The target was an Fe2OG dioxygenase domain-containing protein from an unclassified Nitrospira, possibly a single domain of it, and the binder was a 93-residue minibinder.

Target sequence: MTIKKEELDPGRVFVLHKFLSVDECATLIRRGESLEYEPGTVGGVVAEGIRNNERVFVDDKALADSLFDRAAPWLPKLLDGRCLVRFNERWRLYRYQPGQTFQPHRDGSYLSLETFQKSEITFLIYLNEEMTGGETRFFVDMEQTARGCPYLSVKPETGAALVFLHSIWHEGAVVQSGRKDVLRTDVLYGLFPDA

Starting binder: SREERRRREAKRRARKRLAKALREARRNPDGQASFDFDFRGTKVKITVVPDEDLVWVVIEEPNSKFAFGLRADGDSLIDDLVENSITYLEVAQ

Predicted starting complex, target first:
Amino acid sequence: MTIKKEELDPGRVFVLHKFLSVDECATLIRRGESLEYEPGTVGGVVAEGIRNNERVFVDDKALADSLFDRAAPWLPKLLDGRCLVRFNERWRLYRYQPGQTFQPHRDGSYLSLETFQKSEITFLIYLNEEMTGGETRFFVDMEQTARGCPYLSVKPETGAALVFLHSIWHEGAVVQSGRKDVLRTDVLYGLFPDA
Amino acid sequence: SREERRRREAKRRARKRLAKALREARRNPDGQASFDFDFRGTKVKITVVPDEDLVWVVIEEPNSKFAFGLRADGDSLIDDLVENSITYLEVAQ
Repeated sequence: MTIKKEELDPGRVFVLHKFLSVDECATLIRRGESLEYEPGTVGGVVAEGIRNNERVFVDDKALADSLFDRAAPWLPKLLDGRCLVRFNERWRLYRYQPGQTFQPHRDGSYLSLETFQKSEITFLIYLNEEMTGGETRFFVDMEQTARGCPYLSVKPETGAALVFLHSIWHEGAVVQSGRKDVLRTDVLYGLFPDA
Repeated sequence: SREERRRREAKRRARKRLAKALREARRNPDGQASFDFDFRGTKVKITVVPDEDLVWVVIEEPNSKFAFGLRADGDSLIDDLVENSITYLEVAQ
């Protein structure tokens, strides 16, 4: 199985096809099922209307290190004077049932207070593809976001990693049938390589 | 221009209300705060919802609802909330 990079929006969005095997995806799905999923929102009915997918946090340094070693050849080595360092060891497993969505947003940064490393890139892995809907849609700016007019729409593909800058407007489109499972972490950049 | 002046005035009004709502949302037990806002004769309800590393804004009109989220860690968070809220309202006109 050979990883293949596809540029979708050069310098901003790309896909690593076959980043995980089908078996690796199945194992991660079972891992999520063995843990208790939590609601992904803070309080209130309005908050549930924003993001109502299910979430599990997994703190796993070994997984972060091994998948970073696999991904690193394909990742930008330098962003705005900062060097590629590692994945965030805190993984998020998200599960979307029919009717669930993640409204338009720009991702937040993770900042390590120990090392002052900061995330710049979202690393999102699709763990399955047997659904309708559930695309990851990208928008040029707020005007196009408000009009519901994406410039790029990415269909879930088992084992593919969707890699994009935190700063880009994007959404998890509603899942209409089936189930969507994704694994997400951040790519960290710092002023110095890991000492 | 007259259009630019109206926009700047709307942004100043929105900034005051969004900044207040963000502070209130962080204190409120349900993690959100709402206010009414008049944009060019249309009354909308705006709700601010901090959630982890994002701050969400929900804009409700009588027959529609729109939400967007922004990074909580920016120096310009309030300015960005204002700009994007006003841009949405302009599109909705």

The site on the target comprised a helical patch (M142 to R147) beside W169, a loop from F102 to S109, another loop bearing I50 and R51, and the strand residues R55, F57 and R92. The binder faced it with strands 2 to 4, a connecting loop and helix 2. All structures and binding changes here were computational predictions, not observations.

## Variant 1

The first variant carried F66Y+T87V, and it was predicted to bind the target less readily. On binder strand 4, F66 had rested against target M142, T145 and A146, whereas Y66 found no lasting partner. V87, on helix 2, kept threonine's contacts with target M142 and E143, so position 66 seemed the likelier cause.

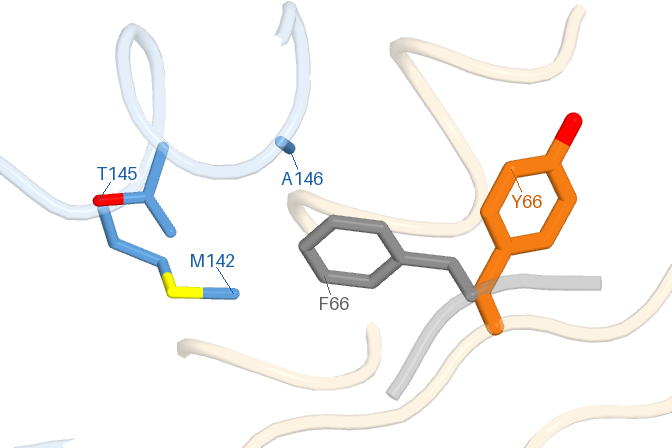
F66Y beside target M142, T145 and A146, with the old side chain gray, the new one orange and target residues blue. The close-ups each come from a single predicted structure, whose polar contacts are dashed; the text follows the consensus of the predictions, so the two can differ.

## Variant 2

With D53N+F66Y, the binder was expected to bind less tightly. This time Y66 reached target M142 and A146 and hydrogen-bonded to the T145 backbone, while N53, in the binder's loop, bonded to the backbone of target G108. Binder L70 lost target R106, as in variant 1, but the contacts did not clearly explain the decline.

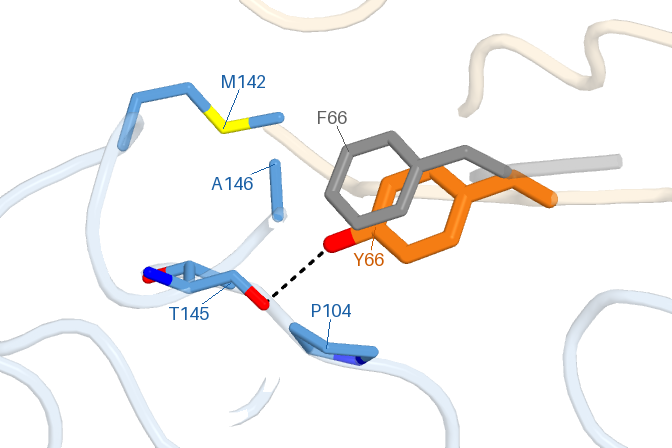
F66Y with target P104, M142, T145 and A146.

## Variant 3

Once E52N+L54E was introduced, the model predicted a much weaker binder. The loop residue E52 had formed salt bridges with target R55 and R92; neutral N52 kept only the contact with F57. On strand 3, E54 traded leucine's packing against target H105 and D107 for a salt bridge with R51, which apparently could not offset these losses.

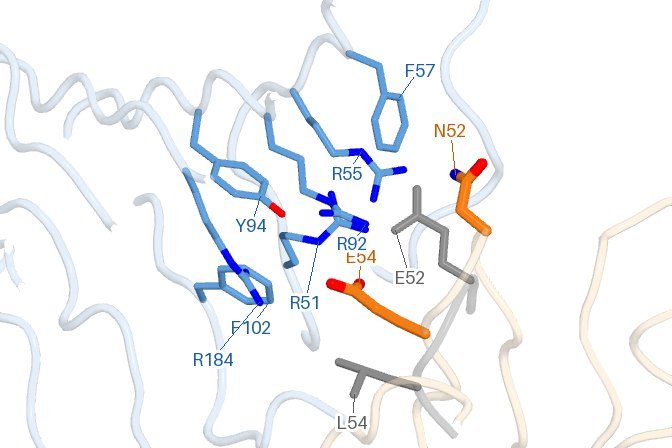
E52N+L54E near target R51, R55, F57 and R92.

## Variant 4

With N84A in place, the binder was predicted to outbind the starting design, and the mutation was carried forward. On helix 2, N84 had touched target M142 and W169, while A84 touched only M142. A small nonpolar group may have suited this hydrophobic spot better than an amide that must shed water. Elsewhere, binder D51 gained a salt bridge with target R55, and binder W56 lost target P104.

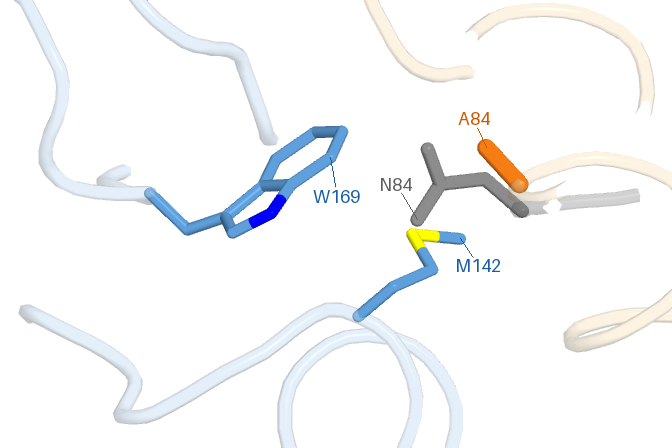
N84A beside target M142 and W169.

## Variant 5

The next variant added E52D+V91L, and it was predicted to bind less readily than the N84A design. D52 kept the salt bridge with target R92 but lost the one with R55, plausibly because aspartate is one carbon shorter. On helix 2, L91 still met target E143 and R147 but gave up valine's contact with A146. Either loss could have mattered.

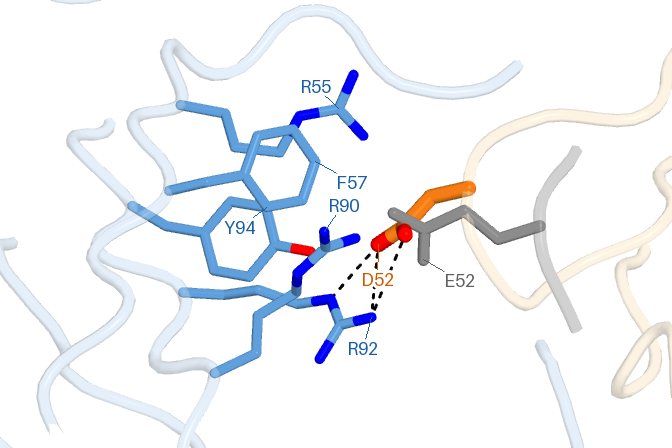
E52D with target R55, F57 and R92.

## Variant 6

With F66V+L70F, the binder was expected to bind far less tightly. V66 no longer held the target helix, although binder F68 picked up T145 and A146 there. Further along strand 4, F70 kept leucine's contact with target W169 but lost R106. Both substitutes were hydrophobic, which suggested that shape mattered too.

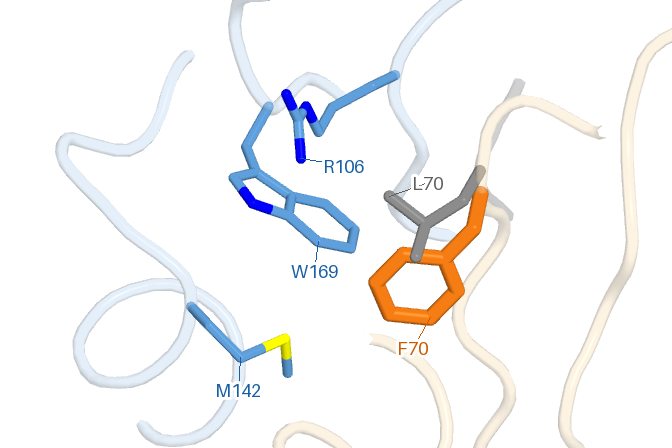
L70F near target R106, M142 and W169.

## Variant 7

F66Y+V91K made the binder a much weaker one in the model. Y66 again lacked a stable contact. K91 touched only target R147, losing E143 and A146, and probably suffered from placing a positive charge beside an arginine.

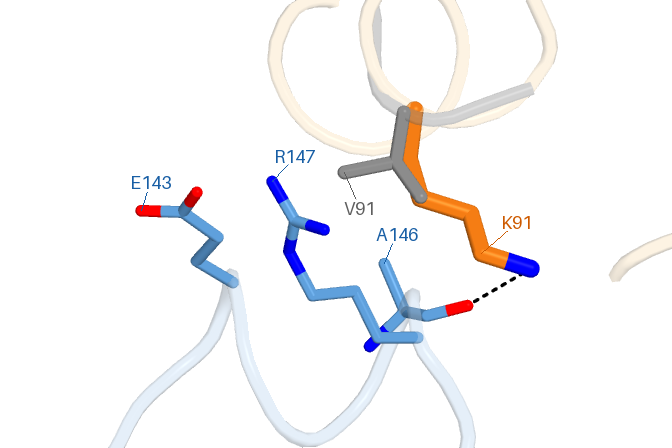
V91K facing target E143, A146 and R147.

## Variant 8

With F66I+F68L in place, the binder was predicted to fall far short of the best design so far. I66 only grazed target A146. L68, also on strand 4, kept target W169 but lost phenylalanine's contact with M142. Removing both rings left M142 without either partner on this strand, suggesting that the smaller aliphatic groups covered the patch poorly.

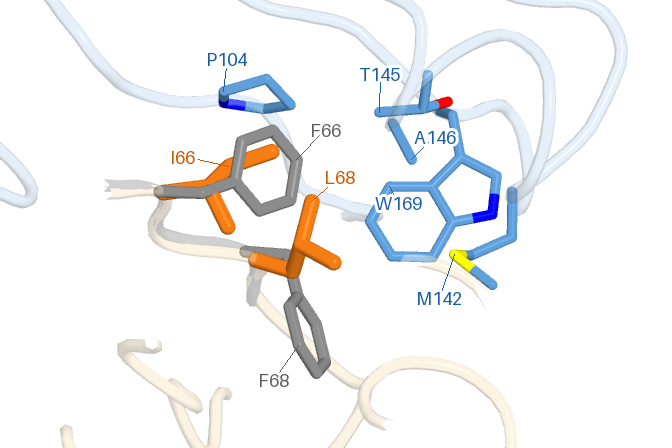
F66I+F68L near target M142, T145, A146 and W169.

## Variant 9

This variant carried A84K+T87N, and it was predicted to bind much less readily. Both original residues had lain against target M142. The model could not place the mutant binder reliably, so its contacts were unknown. A charge and an amide beside that methionine may have been unfavorable.

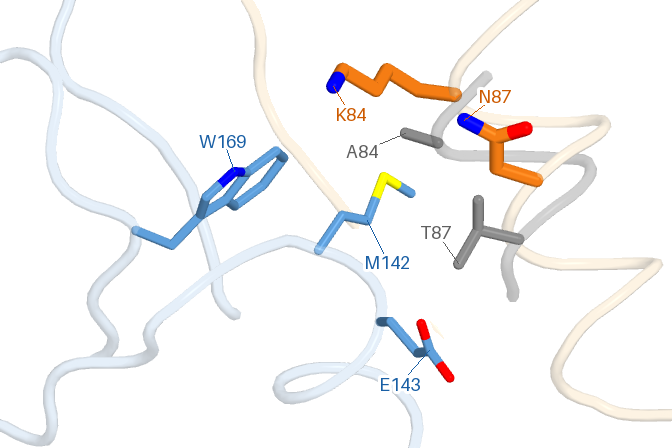
A84K+T87N with target M142, E143 and W169.

## Variant 10

With F68D alone, the binder was expected to bind far less tightly. D68 hydrogen-bonded to target T145 and still touched W169, but lost M142. Binder F66 also lost target M142 and T145, and binder G69 lost its backbone hydrogen bond to target R106. The ring at 68 therefore seemed to support its neighbors as well as cover a nonpolar surface.

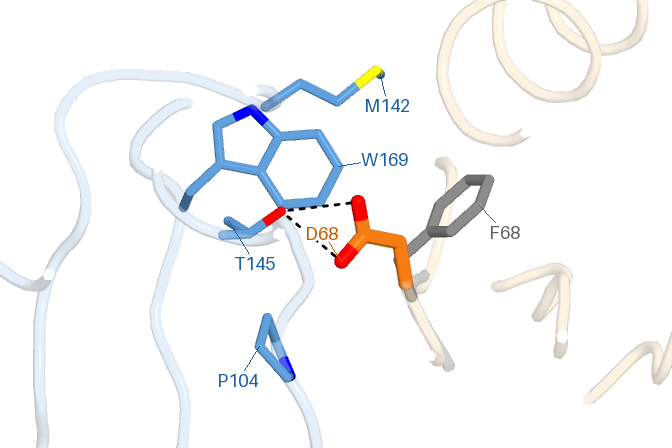
F68D among target P104, M142, T145 and W169.

## Variant 11

Once F68V was introduced, the binder became weaker in the prediction, though less severely than with aspartate. V68 kept target M142 and W169 and added P104. However, binder G69 and L70 both lost target R106, and binder F66 lost target T145. Valine preserved the nonpolar character but apparently lacked the bulk to keep the strand seated.

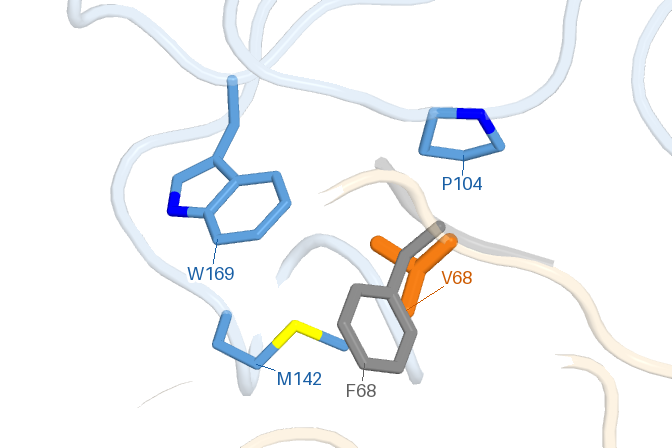
F68V with target P104, M142 and W169.

## Variant 12

With A84G+V91F in place, the modelled binder greatly underperformed the best design so far. G84 hardly reached target M142, and F91 kept target A146 and R147 but lost E143. Glycine tends to destabilize helices, and the ring may have been too bulky, but the two effects could not be separated.

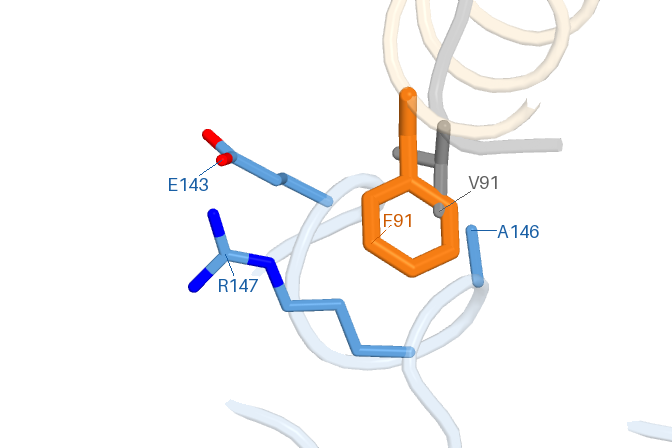
V91F against target E143, A146 and R147.

## Variant 13

The next mutation was T87M, and the binder was predicted to bind much less readily. M87 touched target M142 and E143, just as threonine had. However, binder F66 lost target M142 and T145, and binder D51 lost its salt bridge with target R55. The longer side chain probably crowded the patch it shared with F66.

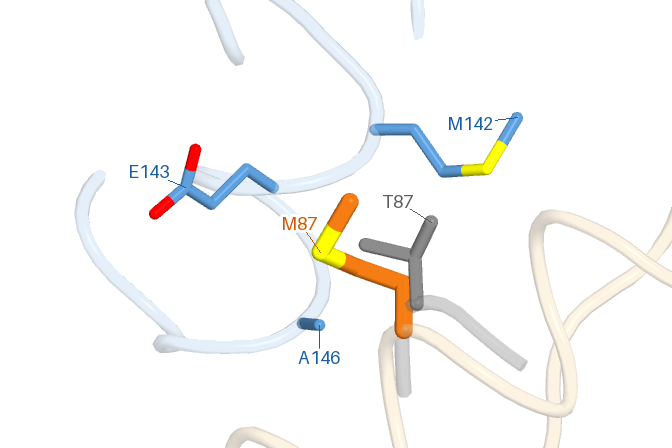
T87M near target M142, E143 and A146.

## Variant 14

With D53S, the binder was expected to bind about as tightly as before, and the mutation was not kept. In the N84A design, D53 had touched target G108 and hydrogen-bonded to its backbone. S53 merely brushed target G108 and S109, so that bond and the negative charge appeared to contribute little.

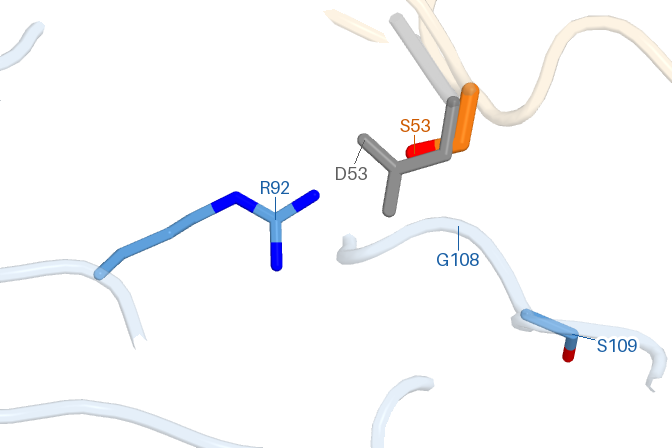
D53S near target R92, G108 and S109.

## Variant 15

F68K gave a much weaker binder in the model. K68 touched target P104 and W169 and hydrogen-bonded to T145, but lost M142. Binder F66 again lost target M142 and T145, and binder V49 lost target I50. Charges of both signs had now fared badly here, suggesting that a polar bond could not replace the ring's packing.

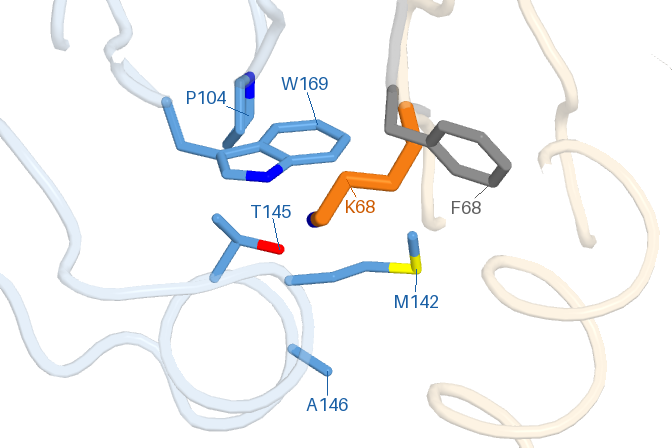
F68K among target P104, M142, T145 and W169.

## Variant 16

With R17A+R71P in place, the binder was predicted to outbind the best design so far, and both mutations were kept. Position 17, on helix 1, had no persistent target contact before or after. On strand 4, R71 had touched target D107 and G108 and hydrogen-bonded to S109, but sat near the positively charged target K118. P71 nestled against target R106 and G108 instead, while the salt bridge between binder D51 and target R55 disappeared. Relief of charge repulsion or a stiffer backbone may have helped, though neither mutation was tested alone.

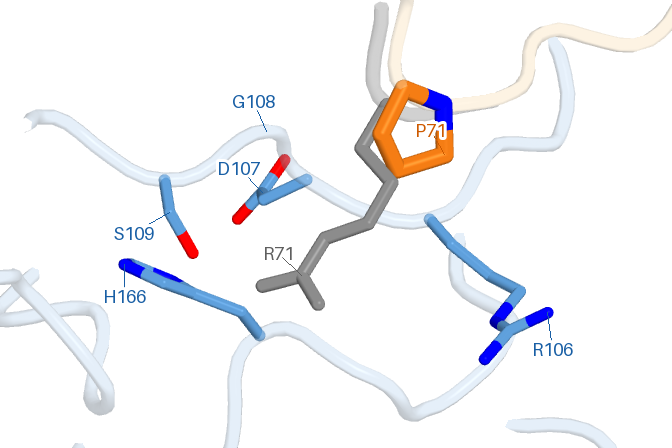
R71P along target R106, D107, G108 and S109.

## Overall best design

The best design combined R17A+R71P+N84A. It was predicted to bind far better than the start, and its interface was modelled with confidence.

Final binder: SREERRRREAKRRARKALAKALREARRNPDGQASFDFDFRGTKVKITVVPDEDLVWVVIEEPNSKFAFGLPADGDSLIDDLVEASITYLEVAQ

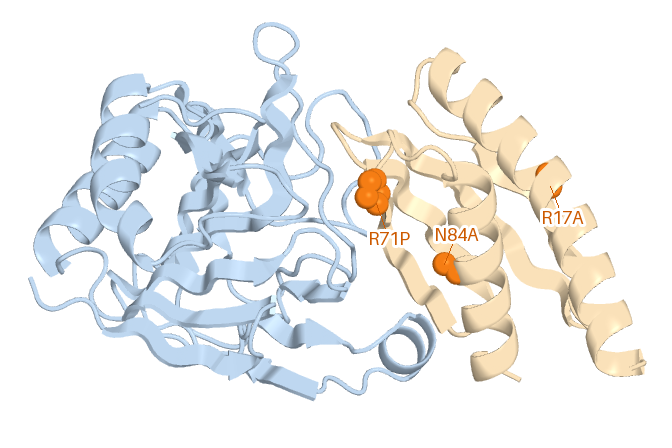
The whole final complex, with the target pale blue, the binder pale orange and the side chains that differ from the start as orange spheres.

## What the predictions favor

The predictions favored a close nonpolar fit around target M142, A146 and W169. Binder position 68 gave the clearest evidence: phenylalanine did best, valine worse, and either charge far worse. F66, L70 and V91 also looked worth keeping, although they were only changed in pairs of mutations. On helix 2, compact side chains were preferred against target M142, with alanine over asparagine at 84 and threonine over methionine at 87.

Along the target loop, the best design retained backbone hydrogen bonds from binder G69 to target P104 and R106, with binder L54 and W56 against target H105. Binder V49, W56 and V58 covered target I50, though those three were never varied. Glutamate at binder position 52 appeared to offer the charge and reach for both target R55 and R92. Position 53 tolerated serine, and proline at 71 was favored in combination with A17.

The changes to avoid were those that put charge on the hydrophobic patch, shrank its aromatic rings or crowded it with longer helix side chains. New hydrogen bonds did not make up for lost packing in these predictions.